# Side-chain replacements in a minibinder against a HigA antidote protein

The target was the addiction module antidote protein of the HigA family, from Pseudomonadota.

Target sequence: MPKTSRSSTITEPGSASAGFGPAIHPGEILREDYLVPLRLTPYALAKRLRVPRTRIERLAAGRTSVTADTALRLARFFGTTPQFWMNMQASHDLAVAAAATKEELEAIRALEQAA

Starting binder sequence: MAEWERKLKEAIDYADKQEPKILAGALKGSAEDVLEKAAELGKEAISAIKNSDISDEEKEKAIRKVRRTVYAVGSNLGLEGLVPKLLQ

Structure prediction before any mutation:
């Protein structure tokens, strides 16, 4: 049997094979790329955003989703767009859901493949 | 500066040059080219990290930084649906 490697023997549309790993929760971006480098605690950020401390703590821990309200406040404070945060949340949620339901989704035939 | 750090910085610098308002108004093909280049630089950084002599824990942390950088570019462009295509 000459082939046991993951070469390009089978290629499917939308298949992700580059090994970037699972989608990243926006809380990880907030914690690792904003809070840590700027030496801001979740508590200090929550005060600046005028929101309850636990909202930022849970988000930075990856326990809760970015809401539109939080995305707007983060965008204003850090100079991003609100869409930056909302798109990361959407990407994360899609990746998690797709992994959890892969076989069920594959059973749905695409419109162009339906006879 | 180690090679993996230089490659990571190159990917970050490229991403930082992409102004959000320009990216939001870009033609779809141009936005795909930007994300493709960010992903290419990211793959180069990951290769350099894997070839470095830093600890496995430091490699994992650096690789996660690369992944966050590429995902941030994709998120800023609204191109989440293209990430599997670009993971080639």
């Amino acid at each position: 049997m000459p082939k046991t490697s993951r070469s390009s023997t089978i290629t499917e549309p939308g298949s992700a094979s580059a090994g970037f790993g699972p989608a990243i929760h926006p809380g990880e971006i907030l914690r690792e790329d904003y809070l840590v480098p700027l030496r801001l605690t979740p508590y200090a950020l929550a005060k600046r955003l005028r929101v309850p401390r636990t909202r930022i703590e849970r988000l930075a821990a990856g326990r809760t989703s970015v809401t539109a309200d939080t995305a707007l406040r983060l965008a204003r404070f850090f100079g991003t767009t609100p869409q930056f945060w909302m798109n990361m949340q959407a990407s994360h949620d899609l990746a998690v859901a797709a992994a959890a339901t892969k076989e069920e989704l594959e059973a749905i035939r695409a419109l162009e493949q339906a006879a | 500066m180690a090679e993996w750090e230089r490659k990571l910085k190159e990917a970050i610098d490229y991403a930082d040059k992409q102004e959000p308002k320009i990216l939001a108004g870009a033609l779809k093909g141009s936005a795909e080219d930007v994300l493709e280049k960010a992903a290419e630089l990211g793959k180069e950084a990951i290769s350099a990290i894997k070839n470095s002599d830093i600890s496995d824990e430091e490699k994992e942390k650096a690789i996660r930084k690369v992944r966050r950088t590429v995902y941030a570019v994709g998120s800023n462009l609204g191109l989440e649906g293209l990430v599997p295509k670009l993971l080639q």

All structures and binding outcomes described here were computed, not measured.

## Mutant 1: R68E/Q88R

Arg68, in the binder's third helix, formed salt bridges with target Glu28 and Asp33 and lay against Ile24, Ile29 and Glu32. The binder's terminal Gln88 only grazed target Ala18. In summary, R68E/Q88R was a predicted setback, and the starting design remained the baseline. The mutant could not be placed reliably on the target. Charge reversal beside acidic residues was the likelier cause, although the replacements were not separated here.

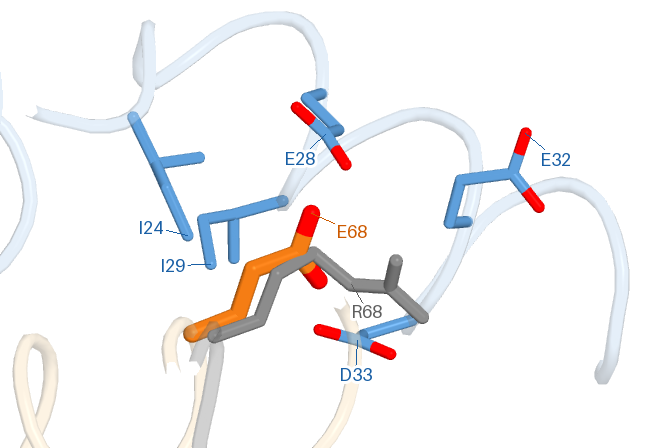
R68E overlaid on the earlier pose, with the old side chain gray, the new one orange, and target Ile24, Glu28, Ile29, Glu32 and Asp33 blue. These views use one predicted model apiece and draw its polar contacts as dashes; the text follows the consensus of the predictions, so the two can differ.

## Mutant 2: R67W/A72M

In binder helix 3, Arg67 touched target Pro22 and Ala72 touched target Phe84. Against the target, R67W/A72M made for a far better predicted binder and became the baseline. Trp67 covered target Gly21 and Pro22, while Met72 reached target Ile29 and Asp33 as well as Phe84. The pose shifted, bringing binder Pro84 against target Gly21 and letting binder Tyr71 hydrogen-bond to the backbone of target Phe20. Broader nonpolar packing probably explained the pair's advantage.

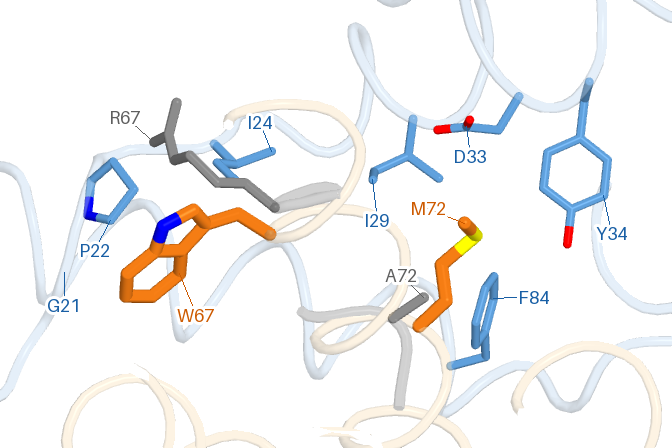
R67W/A72M with target Gly21, Pro22, Ile29, Asp33 and Phe84.

## Mutant 3: Y71E/S75E

Besides its hydrogen bond, binder Tyr71 contacted target Ile24. One turn along, Ser75 rested on target Phe84 and hydrogen-bonded through its own backbone to target Asn87. Modelled with the target, Y71E/S75E was seemingly a much weaker binder and was dropped. No dependable arrangement emerged. Two carboxylates would be costly to bury against this largely nonpolar surface, but neither could be blamed individually.

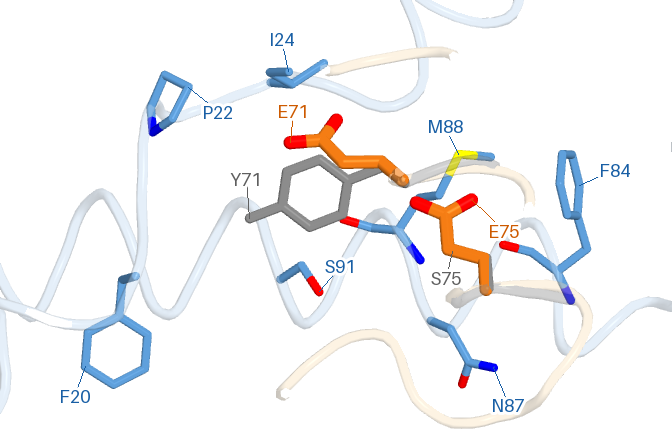
Y71E/S75E superimposed on the earlier pose, near target Phe20, Ile24, Phe84 and Asn87.

## Mutant 4: M72V

Binder Met72 spanned target Ile29, Asp33 and Phe84. In silico, the affinity of M72V declined relative to the baseline, so methionine stayed. Valine kept target Phe84 and met Met88, but lost Ile29 and Asp33. Its short, branched side chain apparently could not bridge the two target helices as methionine did.

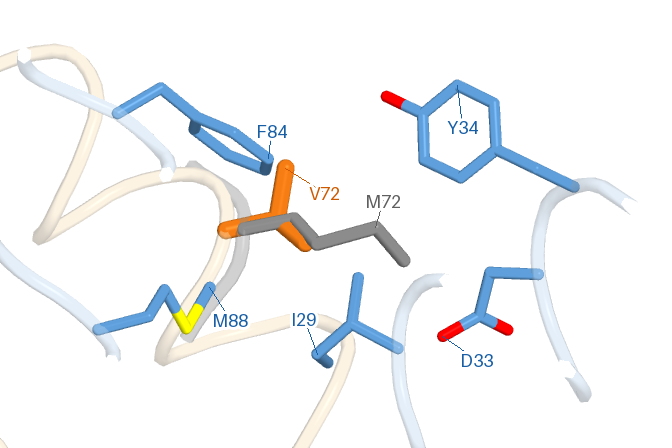
M72V among target Ile29, Asp33, Tyr34, Phe84 and Met88.

## Mutant 5: R64D

Arg64, earlier in binder helix 3, lay against target Glu28, formed a salt bridge with it and hydrogen-bonded to the backbone of target Ala23. In this model, R64D appeared to leave the binder far worse at binding, and it was discarded. The geometry of the complex became uncertain. Aspartate could not donate arginine's hydrogen bond and was probably repelled by Glu28.

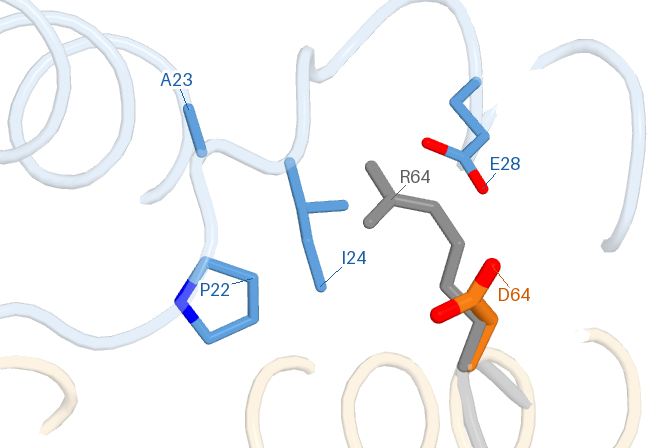
R64D laid over the earlier pose, beside target Pro22, Ala23, Ile24 and Glu28.

## Mutant 6: R68E

Binder Arg68, still paired with target Glu28 and Asp33, was now replaced alone. The prediction for R68E amounted to a large setback, and the baseline stood. No convincing pose was found. The reversal was thus damaging without Q88R, presumably because it put a negative charge among target Glu28, Glu32 and Asp33.

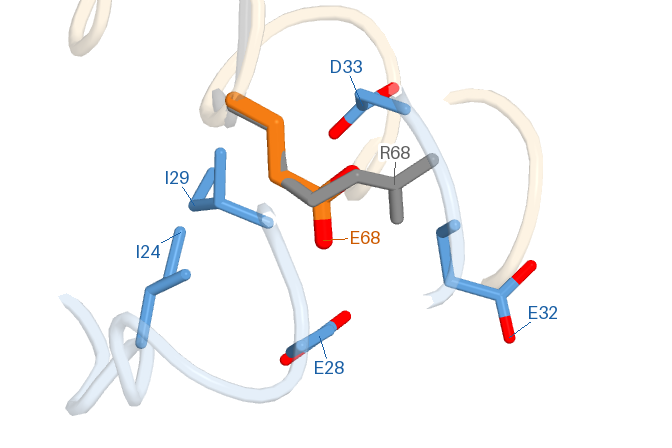
R68E superimposed on the earlier pose, facing target Glu28, Glu32 and Asp33.

## Mutant 7: R64E

Binder Arg64 linked target Glu28 to the backbone of Ala23. R64E made for a far worse predicted binder against the target and was not kept. Like the aspartate mutant, it had no reliable placement, suggesting that an extra methylene group did little to relieve the charge conflict.

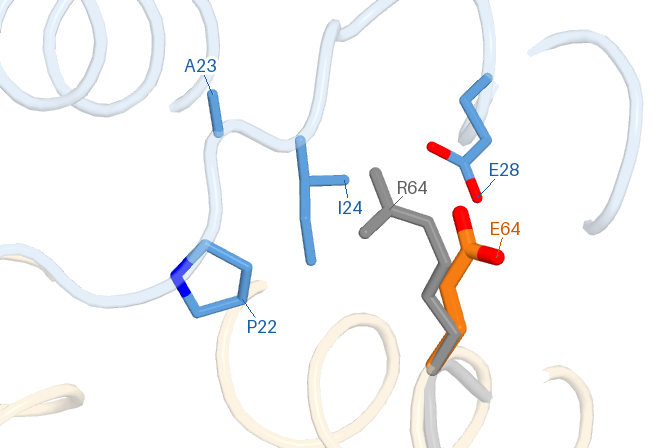
R64E overlaid on the earlier pose, near target Ala23 and Glu28.

## Mutant 8: R64K

This replacement preserved the positive charge with which binder Arg64 engaged target Glu28. The R64K mutant, modelled in complex, seemed a weaker binder, and arginine was retained. Lysine kept the salt bridge but lost both the packing against Glu28 and the hydrogen bond to target Ala23. Charge alone appeared insufficient: arginine's flat guanidinium group can serve several partners at once.

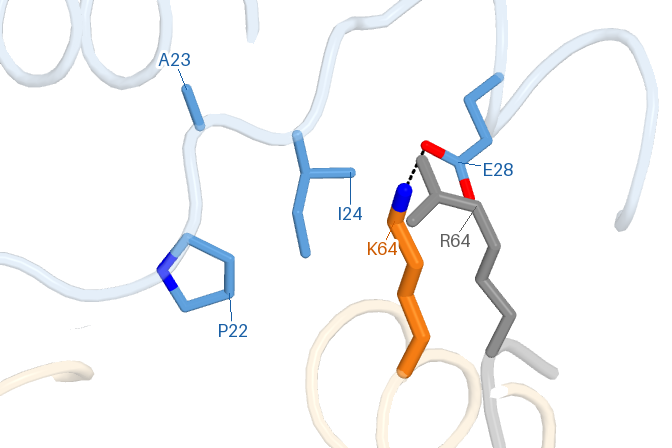
R64K with target Pro22, Ala23, Ile24 and Glu28.

## Mutant 9: R68F

Alongside its salt bridges, binder Arg68 made nonpolar contact with target Ile24 and Ile29. The computed affinity of R68F fell far below that of the baseline, which was kept. The mutant's position on the target was too uncertain to assign contacts. A phenyl ring might suit the isoleucines, but it offered nothing to the neighboring carboxylates.

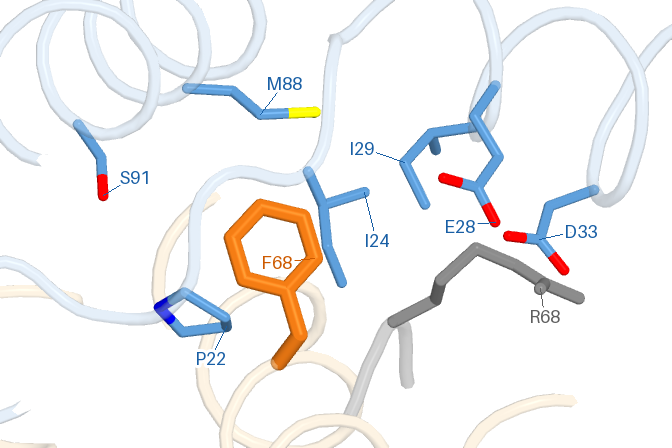
R68F with target Ile24, Glu28, Ile29 and Asp33.

## Mutant 10: R64L

Leucine removed the polar group through which binder Arg64 held target Ala23 and Glu28. In the model, R64L appeared to leave the binder worse at binding and was set aside. Leu64 touched only target Pro22. The penalty was milder than with the acidic replacements, consistent with losing an attraction without adding a repulsion.

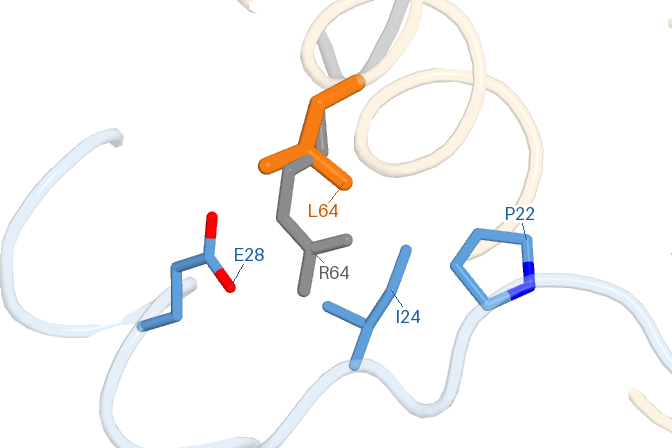
R64L near target Pro22, Ile24 and Glu28, with the old binder overlaid on the new pose.

## Mutant 11: R64W

A large aromatic residue took the place of binder Arg64, the partner of target Ala23 and Glu28. Overall, R64W was a predicted setback, leaving the baseline unchanged. Trp64 lay against target Pro22, Ile24 and Glu28 and hydrogen-bonded to Glu28. However, binder Arg68 lost contact with Ile24, and binder Tyr71 lost its hydrogen bond to target Phe20. The new packing apparently did not make up for the missing salt bridge and the disturbed neighbors.

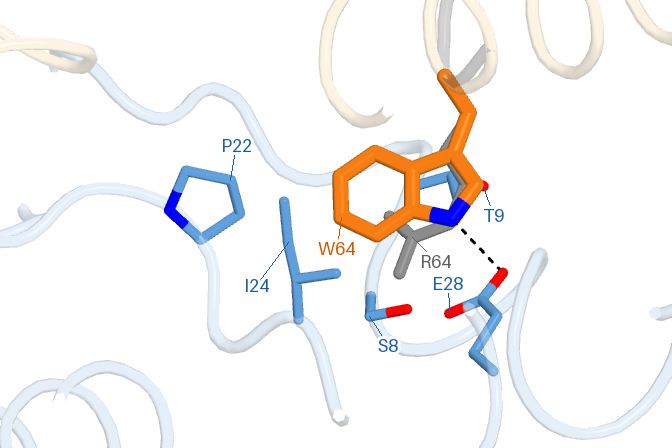
R64W near target Pro22, Ile24 and Glu28, with the old binder superimposed on the new pose.

## Mutant 12: N76V

Asn76, late in binder helix 3, rested on target Phe84. Against the target, N76V made for an essentially unchanged binder in the prediction and was not adopted. The pose shifted, but valine still touched Phe84. The asparagine amide therefore seemed dispensable, and a small nonpolar group offered no evident advantage.

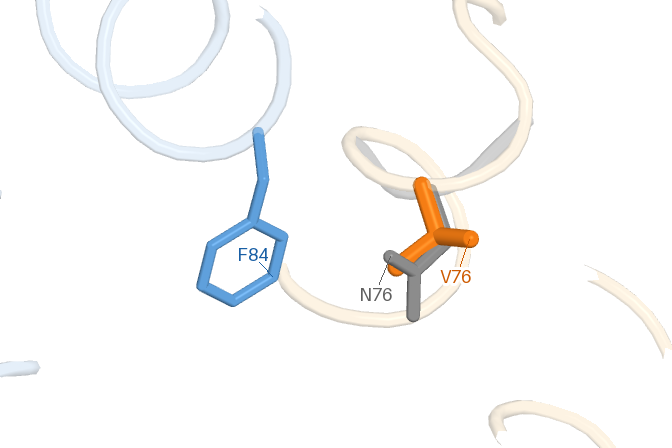
N76V beside target Phe84, with the old binder laid over the new pose.

## Mutant 13: R64Y/R68H

Binder Arg64 and Arg68 both paired with target Glu28, and Arg68 also with target Asp33. When modelled with the target, R64Y/R68H was seemingly a far weaker binder and was rejected. It yielded no trustworthy pose. Tyrosine is neutral and histidine mostly so at physiological pH, so the pair probably left the acidic patch without its main countercharges.

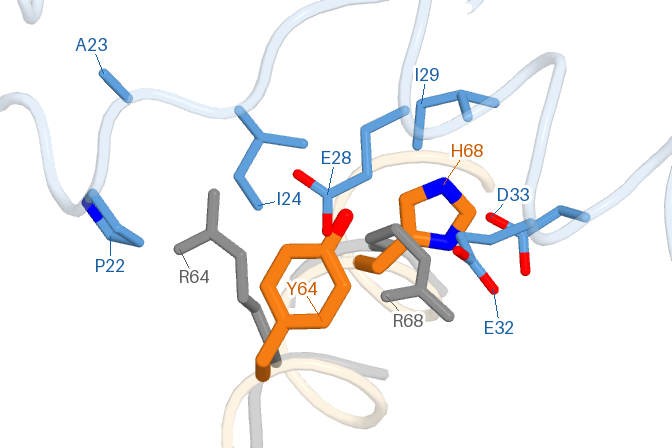
R64Y/R68H overlaid on the earlier pose, with target Ala23, Glu28, Glu32 and Asp33.

## Mutant 14: M72H/P84K

Binder Met72 contacted target Ile29, Asp33 and Phe84, while Pro84, in binder helix 4, lay along target Gly19, Phe20 and Gly21. In silico, the affinity of M72H/P84K dropped steeply from the baseline, and neither replacement was kept. In a shifted pose, His72 touched target Tyr34 and Phe84, and Lys84 touched only Gly21. Binder Arg64 and Tyr71 lost their hydrogen bonds to the target backbone, although binder Ser75 gained one and binder Glu80 reached target Ser91. Poorer nonpolar packing at either replaced site could have been responsible.

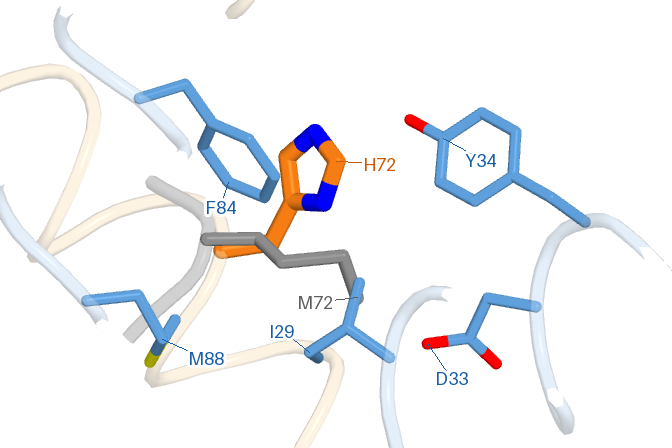
M72H among target Ile29, Asp33, Tyr34, Phe84 and Met88.

## Mutant 15: N76H

Binder Asn76 had target Phe84 as its packing partner. In this model, N76H appeared to leave the binder far better at binding, and it joined R67W/A72M in the baseline. His76 still touched Phe84, while Leu23 in binder helix 1 gained contact with target Thr80, and binder Ser75 with target Met88. The imidazole ring may have fitted the phenyl ring better than asparagine or valine did, settling the neighboring surfaces together.

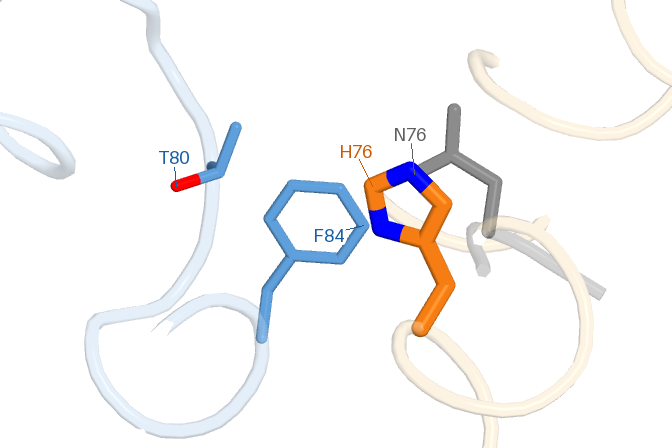
N76H with target Thr80 and Phe84.

## Mutant 16: R64E

In the new baseline, binder Arg64 still engaged target Ala23 and Glu28. In summary, R64E was again a large predicted setback and was discarded. This time a pose was obtained, with Glu64 close to the like-charged Glu28. That supported the earlier inference of repulsion, which His76 did not appear to overcome.

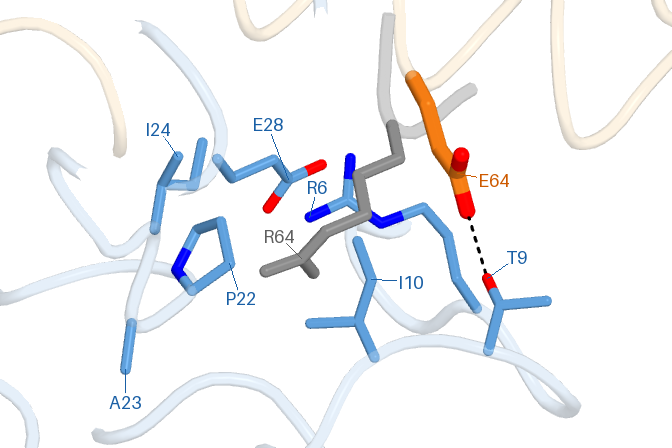
R64E with target Pro22, Ala23, Ile24 and Glu28.

## Mutant 17: H76R

Binder His76 lay against target Phe84. H76R made for a much worse predicted binder against the target, so histidine remained. Arginine also touched Phe84, and binder Ser75 gained a hydrogen bond to that residue's backbone. However, binder Leu23 lost target Thr80, and binder Lys65 lost its salt bridge to target Asp33. A long, charged side chain probably disturbed the fit that the compact ring allowed.

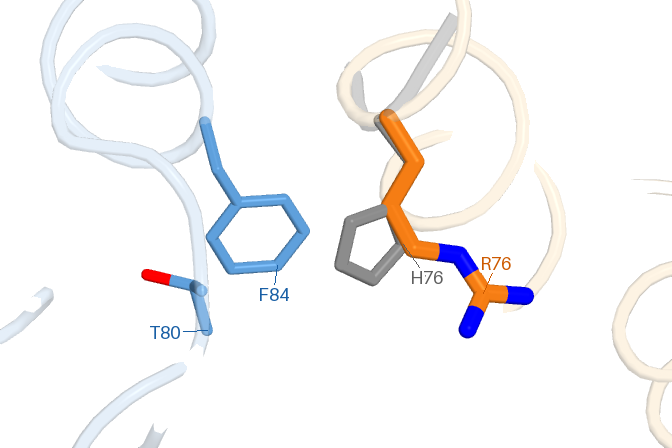
H76R beside target Thr80 and Phe84.

## Mutant 18: Y71L

Binder Tyr71 touched target Ile24 and hydrogen-bonded to the backbone of target Phe20. The computed affinity of Y71L improved over the baseline, and the replacement was carried forward. Leucine gave up the hydrogen bond, kept Ile24 and added target Met88. Nonpolar fit seemed to matter more here, perhaps because a hydrogen bond gains little when both partners must first shed water.

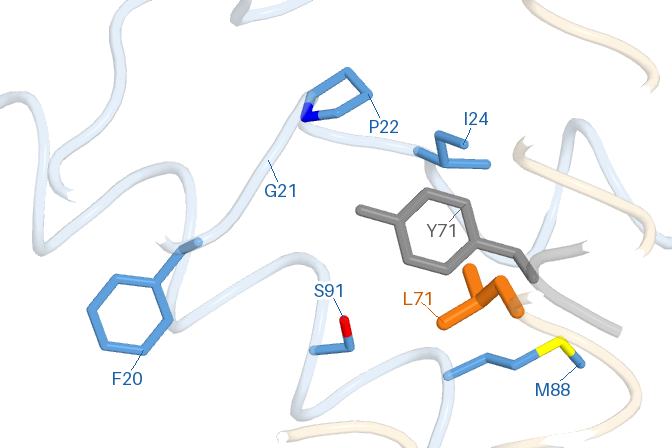
Y71L with target Phe20, Ile24 and Met88.

## Mutant 19: D56E/E80P

Asp56, in binder helix 3, had no consistent target contact, and Glu80, in helix 4, touched target Asn87. In this model, D56E/E80P appeared to leave binding about where it was, and the baseline was retained. Glu56 likewise found no steady partner, while Pro80 kept the contact with Asn87, which apparently did not require a carboxylate.

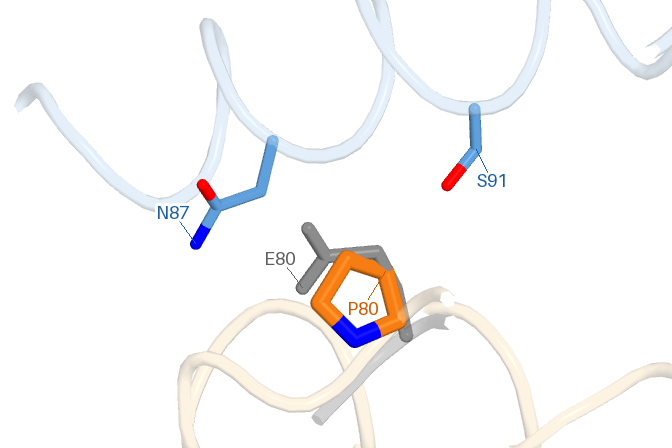
E80P near target Asn87 and Ser91.

## The best design and what the target favored

The best design carried R67W/Y71L/A72M/N76H. It was predicted to bind far better than the starting design, with a confidently modelled interface.

Final binder sequence: MAEWERKLKEAIDYADKQEPKILAGALKGSAEDVLEKAAELGKEAISAIKNSDISDEEKEKAIRKVWRTVLMVGSHLGLEGLVPKLLQ

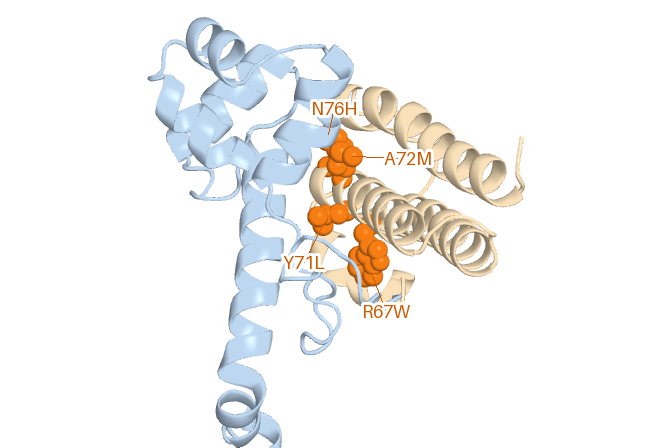
The final complex, with the target pale blue, the binder pale orange and the side chains that differ from the start shown as orange spheres.

The predictions favored an interface carried by binder helix 3, with a positively charged section followed by a largely nonpolar one. Arginine was preferred at binder positions 64 and 68, facing the target's acidic patch around Glu28 and Asp33, with binder Lys65 adding a salt bridge. Even lysine fell short at position 64.

Farther along, the predictions favored leucine at 71 against target Ile24 and Met88, a long, flexible methionine at 72 between target Ile29 and Phe84, and a compact histidine ring at 76 beside Phe84. Binder Trp67 and Pro84 covered the target loop from Phe20 to Pro22, and the small Ser75 sat against the helix bearing target Phe84, although none of these was varied alone.

The choices to avoid, according to the predictions, were acidic residues at binder positions 64 and 68 or any other tested substitute for those arginines, a short valine at 72, arginine at 76, and the combinations Y71E/S75E and M72H/P84K.